The target was TsaE, a tRNA threonylcarbamoyladenosine biosynthesis protein from Flavobacteriales: MYSYKAHTVDDLIKPAKKIVSLINDHSIFTFKGDMGSGKTTLIGVVCKLLETEPASSPTYAIINSYKSTKIGDVFHFDCYRLNNQNEAIESGLDEIIYSGSPCFIEWADKIQNLLPNKFVEVKIEPHNTYRTITITL

The starting binder was this nanobody: QVQLQESGGGLVQAGGSLRLSCAASGTTVSSYLMGWYRQAPGKQREWVAGILSSGSTMYADFVKGRFTISRDNAKNTVFLQMNSLKPEDTAVYYCNRDDLFKDDDSDPWGKGTQVTVSS

Co-folded model of the target and the binder:
């Protein structure tokens, strides 16, 4: 378990570097926190470190595809508006989750049954003037 | 063995400029995330700027467009151009190399270069 305190976006560099260092051993990363907690921002820093570019037009609203010159395909799932897990399966999320490509997943409770037994959990907890970011393997 | 040598610091009046250099040996600066950091007395070392292998740059918010990171691949050197310097920029400045896909930031910190901004 790794823990980081972040007062500003600049403080996200350390937890983002840690997430990148885990990609060789893990493909599934869930990001847990309330709306506006910084999940998408942290994912953005990770994607910048991986030097990603958006792939062609997205096929589905909940899947954002990227190409990294360092590691190949990278996916960002925003499951917030997902109604049920059958919708996720029909969209092909299960195929991508088990593809071996890194997946950064917001609102992963919406697809709990599709997740593998082992994944990295990134939890962002707000406080008055800072965030705590906890990475659990 | 990786060695990073910082230079270019000095005493400058507020509003002035300095250009810091980080000469590298035992590594290729264009292959890694290269960063500038600073540490003022009694404070934690803080990240200032970074340059990715692609040449893409990143800056801390307090930079506010005053600093520019760059590199010269032929000289294997990273630079920090610092303009519109303020007394709060007074610190020892360090460069460091980051291998993003290793779980260990094992490179030792160099001696750094002192920047002192007088009012």
């Amino acid at each position: 378990m790794y823990s980081y305190k972040a007062h500003t976006v600049d403080d996200l560099i350390k937890p983002a570097k840690k997430i990148v260092s885990l990609i060789n051993d893990h493909s599934i990363f869930t990001f847990k926190g309330d709306m506006g907690s910084g999940k998408t921002t942290l994912i953005g820093v990770v994607c910048k470190l991986l030097e990603t570019e958006p792939a062609s037009s997205p096929t589905y609203a909940i899947i954002n595809s990227y190409k990294s010159t360092k590691i190949g395909d990278v996916f960002h799932f925003d499951c917030y508006r997902l109604n049920n897990q059958n919708e996720a399966i029909e969209s092909g999320l299960d195929e991508i989750i088990y593809s071996g490509s890194p997946c950064f997943i917001e609102w992963a409770d919406k697809i709990q049954n599709l997740l593998p037994n082992k994944f990295v959990e990134v939890k962002i907890e707000p406080h008055n003037t800072y965030r705590t970011i906890t990475i659990t393997l | 063995q990786v060695q990073l040598q910082e230079s270019g610091g000095g005493l400058v009046q507020a509003g002035g400029s300095l250009r810091l250099s980080c000469a590298a040996s035992g590594t290729t600066v264009s292959s890694y995330l290269m960063g500038w950091y600073r540490q003022a007395p009694g404070k934690q070392r803080e990240w200032v700027a970074g340059i990715l292998s692609s040449g893409s740059t990143m800056y801390a918010d307090f930079v506010k467009g005053r600093f520019t990171i760059s590199r010269d691949n032929a000289k294997n050197t990273v630079f920090l151009q610092m303009n519109s310097l303020k007394p709060e920029d007074t610190a020892v400045y360090y460069c460091n190399r980051d291998d993003l896909f290793k779980d260990d930031d094992s490179d030792p910190w160099g001696k750094g270069t002192q920047v002192t901004v007088s009012s």

The site was largely helical and rich in lysine. Target Lys14, Lys17 and Lys18 lay along one stretch with Ile13 and Val20, while Leu49 and Leu50 offered a hydrophobic surface near the loop residue Glu51 and, beyond it, Lys70. The nanobody met this face with CDR2, CDR3 and part of its framework. Numbering is sequential along each chain and follows no antibody scheme. Every structure and binding effect described here was computed, not measured.

The first mutant, Ser53→Arg/Thr57→Gln/Met58→Asp, scored far below the starting design. In the binder's CDR2, Ser53 had hydrogen-bonded to target Glu51 and Lys70, Thr57 had grazed Lys48, and Met58 had rested against Ile13, Lys48 and Leu49. The mutant could not be placed reliably, but a carboxylate on that greasy patch and an arginine beside Lys70 were both plausible liabilities.

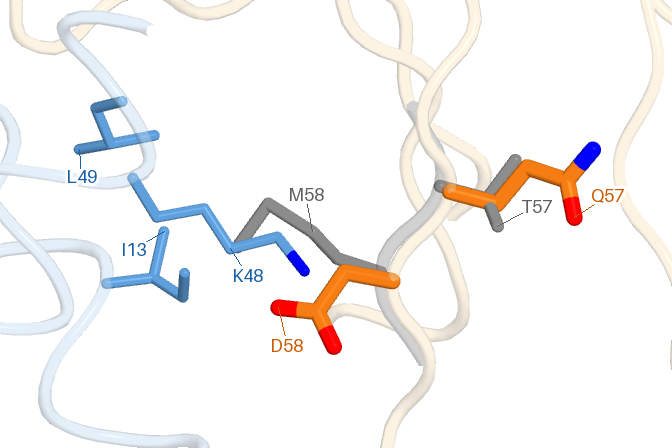
Met58→Asp and Thr57→Gln overlaid on the earlier pose, with old side chains gray, new ones orange, and target Ile13, Lys48 and Leu49 blue. The close-ups each come from a single predicted structure, whose polar contacts are dashed; some don't hold up in repeat predictions, and the text doesn't count them.

With Leu100→Phe/Asp105→Glu in CDR3, computed binding went down sharply and no dependable complex emerged. Leu100 had sat against target Lys17 and Leu49, whereas Asp105 had no lasting partner. That cast suspicion on the larger, stiffer ring at 100, without isolating it.

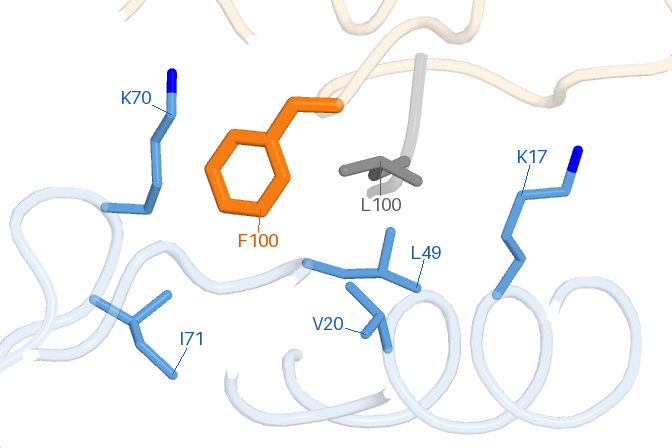
Leu100→Phe overlaid on the earlier pose, among target Lys17, Val20, Leu49, Lys70 and Ile71.

Ser53→Lys/Asp98→His was a much poorer predicted binder, with an uncertain docking. CDR3 gave up the carboxylate that had paired with target Lys17, and CDR2 traded a hydroxyl bonded to Glu51 and Lys70 for a long cation. Either shift in charge might have been unwelcome among so many lysines.

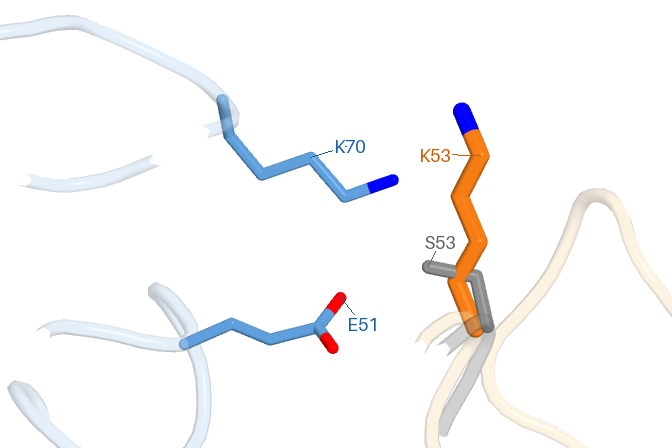
Ser53→Lys on the earlier pose, beside target Glu51 and Lys70.

Ser31→Gly/Leu52→Val/Ser56→Gly was predicted to weaken binding greatly. Of these CDR1 and CDR2 residues, only Leu52 had steadily engaged the target, at Leu49 and Glu51. Valine may have fallen short of them, or the glycines may have loosened the loops; there was no reliable model to decide between these.

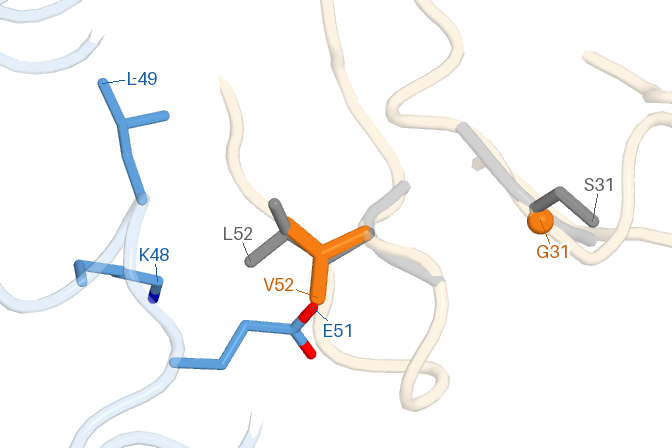
Leu52→Val and Ser31→Gly on the earlier pose, with target Lys48, Leu49 and Glu51.

Asp104→Pro/Ser106→Asp increased predicted affinity and became the incumbent. In CDR3, Asp104 had made no persistent contact, but the proline lay against target Lys17 and Lys18. Binder Leu100 meanwhile exchanged its contact with Lys17 for one with Lys70. A proline ring suits the aliphatic stems of lysines and may also have stiffened the loop. Residue 106 stayed clear of the target, though its new charge could have contributed from a distance.

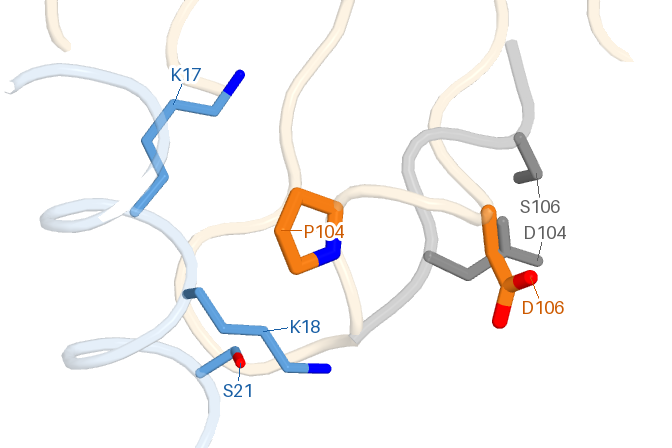
Asp104→Pro and Ser106→Asp with target Lys17, Lys18 and Ser21.

On that background, Asp98→Tyr/Asp107→Trp scored far below the incumbent. Both CDR3 aspartates had been near target Lys17, the first in a salt bridge and the second only marginally in contact. Replacing them with aromatics removed charge and added bulk around that lysine, which may be why the complex became ill defined.

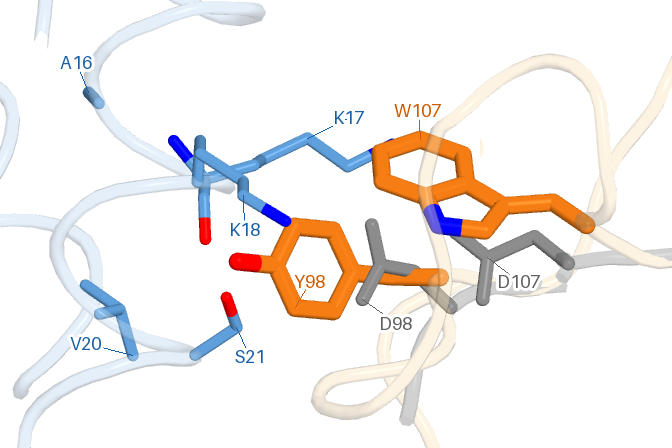
Asp98→Tyr and Asp107→Trp on the earlier pose, near target Lys17, Lys18, Val20 and Ser21.

Predicted affinity decreased steeply for Asn96→Val/Leu100→Phe, which found no convincing placement. Asn96 had only brushed target Lys17. Leu100 had more to lose, with its side chain against Leu49 and Lys70 and a main-chain hydrogen bond to the backbone of Ser21. Phenylalanine may have disturbed that fit, although valine could also have altered the base of CDR3.

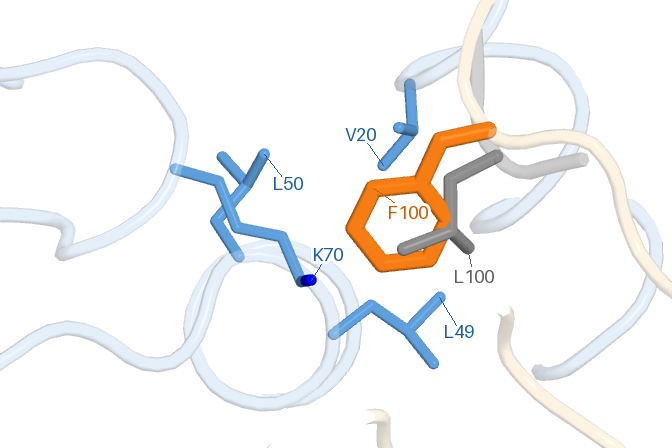
Leu100→Phe among target Val20, Leu49, Leu50 and Lys70.

Ser54→Tyr/Asp98→Ile/Leu100→Phe sent computed binding far down. It altered the CDR2 serine bonded to target Glu51, the acid paired with Lys17, and the leucine against Leu49 and Lys70. With so much disturbed and no trustworthy structure, the loss could not be apportioned.

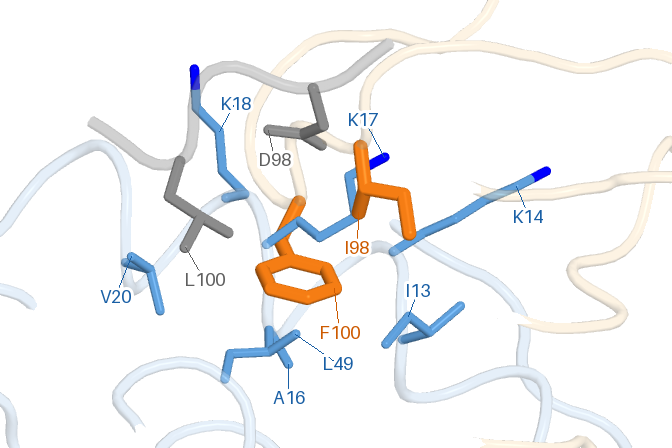
Leu100→Phe and Asp98→Ile on the earlier pose, with target residues including Ile13, Lys17, Val20 and Leu49.

Leu33→Lys/Ser56→Gln made a far poorer predicted binder, of uncertain orientation. CDR1 Leu33 had merely skimmed target Leu49, as CDR2 Ser56 had Glu51, so the contacts did not explain a loss this large. Another positive charge facing a basic site was one possible cause.

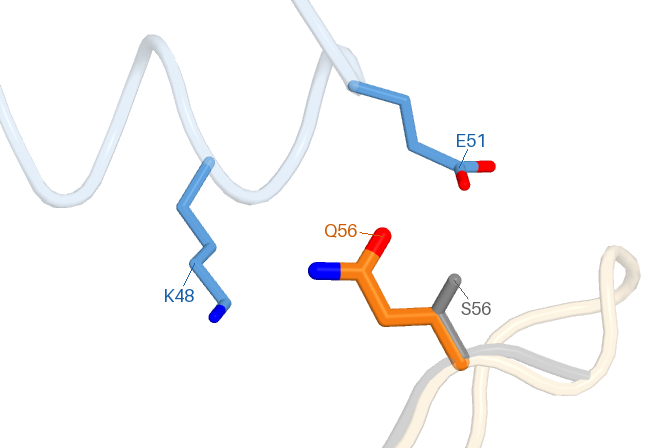
Ser56→Gln on the earlier pose, beside target Lys48 and Glu51.

For Leu52→Gln/Met58→Ser/Leu100→Tyr, predicted affinity decreased greatly and the binding mode was unresolved. Leu52 had leaned on target Glu51, Met58 on Lys48 and Leu49, and Leu100 on Leu49 and Lys70. Making them all more polar probably eroded the hydrophobic cover that CDR2 and CDR3 provided around Leu49.

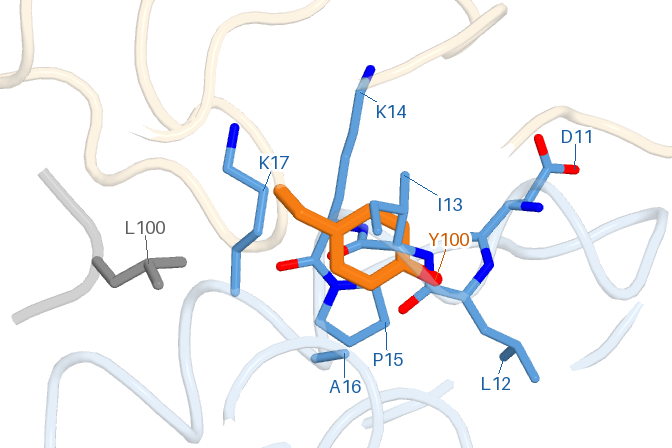
Leu100→Tyr on the earlier pose, with the target stretch from Asp11 to Lys17.

The single mutation Met58→Trp scored below the incumbent. The indole kept methionine's contacts with target Lys48 and Leu49 and reached Ile13, while binder Ser54 gained a backbone hydrogen bond to Glu51. However, binder Leu100 lost its main-chain bond to Ser21. Extra bulk in CDR2 seemed to come at the expense of how CDR3 was seated.

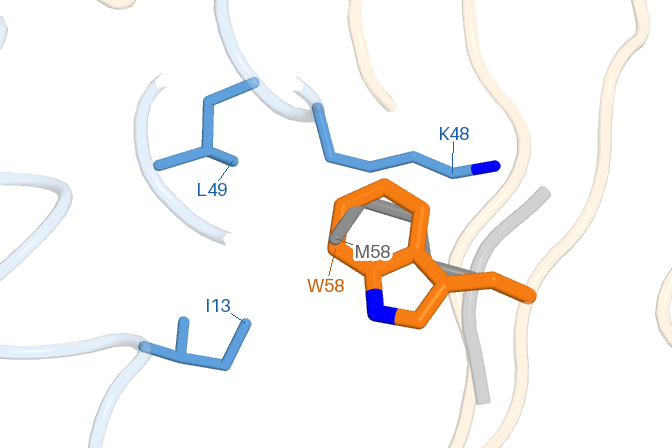
Met58→Trp with target Ile13, Lys48 and Leu49.

Ser54→Tyr/Ser56→Lys/Asp107→Val was predicted to weaken binding severely, leaving no credible arrangement. Ser54 had hydrogen-bonded to target Glu51, while Ser56 and Asp107 had made glancing contact with Glu51 and Lys17, respectively. Tyrosine may have carried its hydroxyl too far to replace serine's, and the other mutations made the binder more positive.

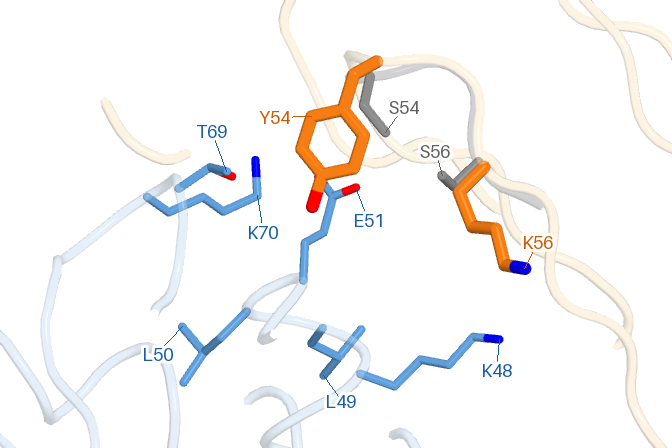
Ser54→Tyr and Ser56→Lys on the earlier pose, near target Lys48, Leu49, Glu51 and Lys70.

With Asp103→Ser alone, computed binding went down a long way. This CDR3 aspartate had formed a salt bridge with target Lys18, and without it the nanobody could no longer be positioned with any certainty. Since serine is also small and polar, the charge was probably what mattered.

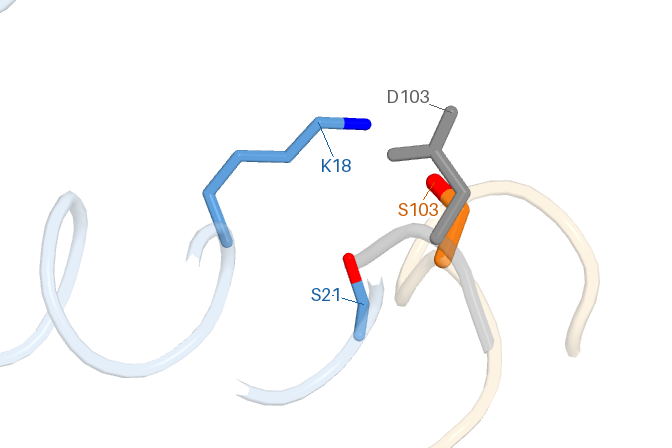
Asp103→Ser with target Lys18 and Ser21.

Ser56→Ile/Asp98→Tyr/Phe101→Leu scored far below the incumbent and gave no clear complex. Phe101 in CDR3 had nestled among target Val20, Leu50, Lys70 and Ile71, a surface that leucine might cover less well. The acid paired with Lys17 went too, as did the serine at the fringe of Glu51, so the ring's own contribution remained unknown.

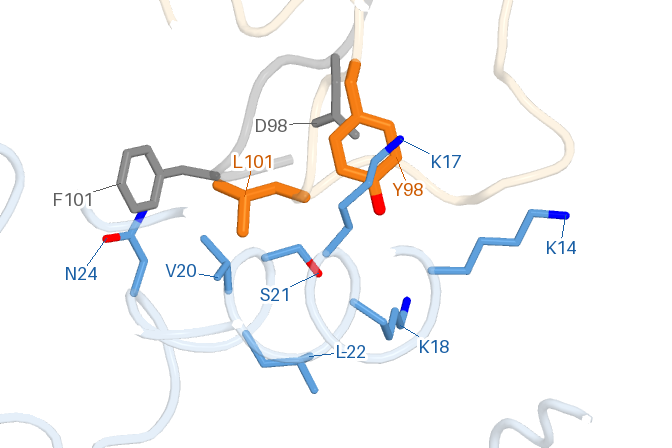
Phe101→Leu and Asp98→Tyr on the earlier pose, with target residues including Lys17, Val20, Ser21 and Asn24.

Ser53→Asp/Asn96→Gln/Asp98→Trp was a better predicted binder, and all three mutations were carried forward. Asp53 turned a hydrogen bond with target Lys70 into a salt bridge, despite lying close to the like charge of Glu51. Trp98 gave up the ion pair with Lys17 but spread across Ile13, Lys17 and Leu49, and Gln96 had no steady partner. Target Lys17 lost a hydrogen bond to binder Tyr37, while gaining bonds to the backbones of binder Asp99 and Lys102 and contact with Leu100. The new salt bridge, the wider packing or this rearrangement could each have helped.

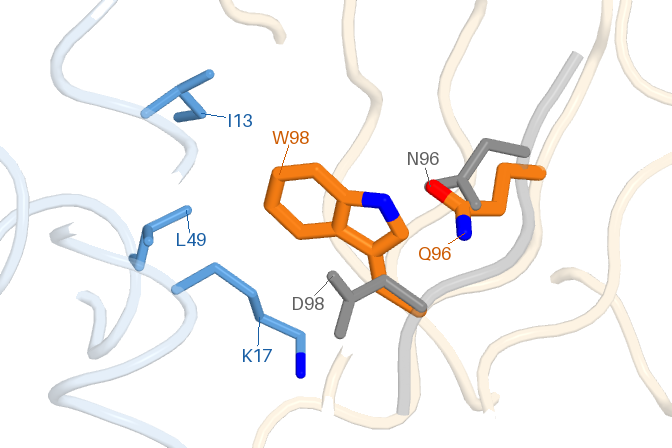
Asp98→Trp and Asn96→Gln with target Ile13, Lys17 and Leu49.

Leu52→Ile/Ser54→Tyr decreased predicted affinity drastically, and its geometry could not be trusted. Both original CDR2 residues had addressed target Glu51, leucine by packing and serine by a hydrogen bond. A β-branched side chain or a large ring might have spoiled that close approach.

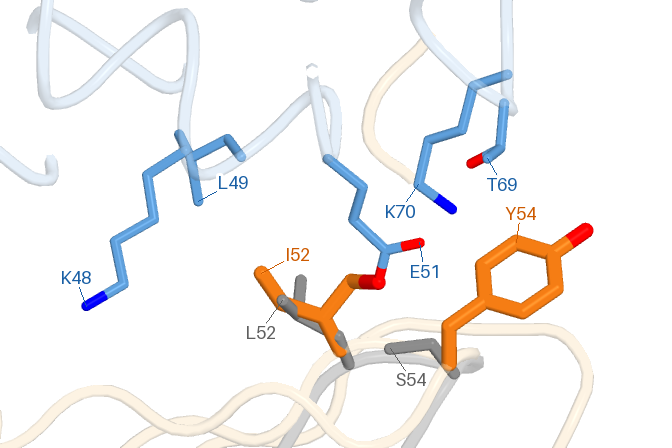
Leu52→Ile and Ser54→Tyr near target Lys48, Leu49, Glu51 and Lys70.

Leu100→Asp/Pro104→Gly was predicted to weaken binding greatly, with no settled placement. Leu100 had been touching target Lys17, Val20, Leu49 and Lys70, and Pro104 had covered Lys17 and Lys18. Aspartate presumably sat badly on the nonpolar part of that surface, while glycine offered neither proline's ring nor its rigidity.

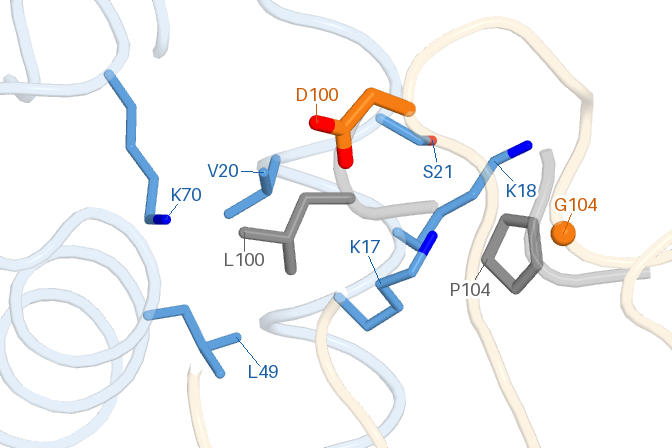
Leu100→Asp and Pro104→Gly on the earlier pose, near target Lys17, Lys18, Val20, Leu49 and Lys70.

With Trp98→Ser, computed binding went up by a large margin, giving a new incumbent. The indole's packing against target Ile13, Lys17 and Leu49 gave way to a serine hydrogen bond with Lys17. That lysine left binder Leu100 and the backbones of Asp99 and Lys102, recovered its bond to Tyr37 and gained one to Gln96. The small residue apparently made room for polar side chains to gather around the ammonium group.

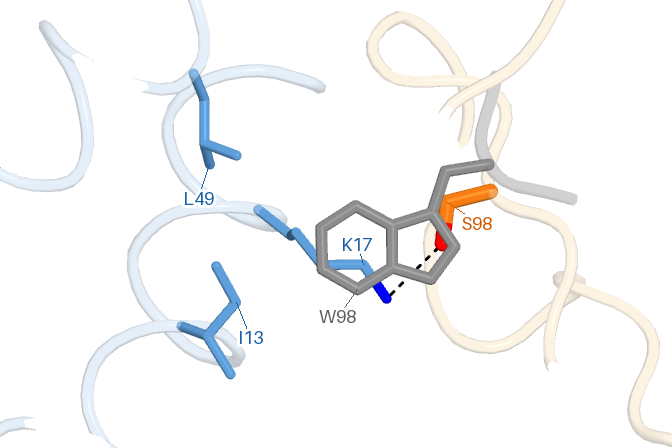
Trp98→Ser with target Ile13, Lys17 and Leu49.

This mutant was the best overall, scoring far above the start with a confidently predicted interface. It carried Ser53→Asp/Asn96→Gln/Asp98→Ser/Asp104→Pro/Ser106→Asp: QVQLQESGGGLVQAGGSLRLSCAASGTTVSSYLMGWYRQAPGKQREWVAGILDSGSTMYADFVKGRFTISRDNAKNTVFLQMNSLKPEDTAVYYCQRSDLFKDPDDDPWGKGTQVTVSS

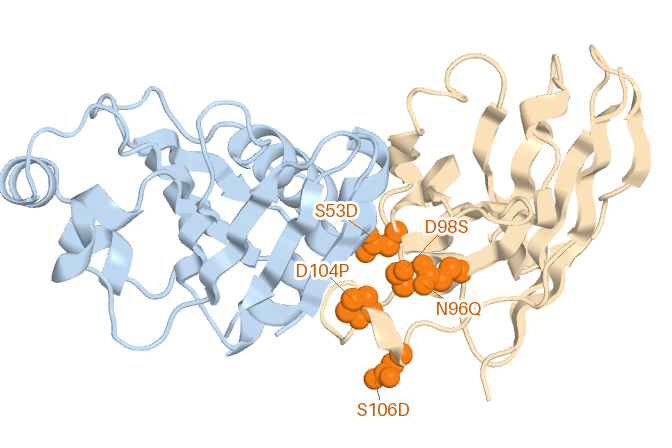
The final complex, with the target pale blue, the binder pale orange, and side chains that differ from the start as orange spheres.

The predictions favored a binder that gave the target's lysines suitable partners. Lys17 was held by binder Tyr37, Gln96 and Ser98, with a salt bridge from Asp107. At 98 a small polar residue did much better than tryptophan, though serine was never compared directly with aspartate. Target Lys18 called for an acid at 103, the clearest requirement found, and the favored designs added Pro104 alongside it and Asp53 opposite target Lys70.

Around these, the predictions favored keeping binder Leu100 and Phe101 over the hydrophobic patch of Val20, Leu49, Leu50 and Ile71, flexible Met58 against Lys48 and Leu49, and Leu52 and the small hydroxyl of Ser54 at Glu51. Framework Trp47, which met target Ile13, was never varied. The predictions argued directly against tryptophan at 58 and against losing the acid at 103. More tentatively, because these came only in combination, they disfavored aromatics at 54 or 100, polar replacements for the packing residues, and new positive charge in CDR1 or CDR2.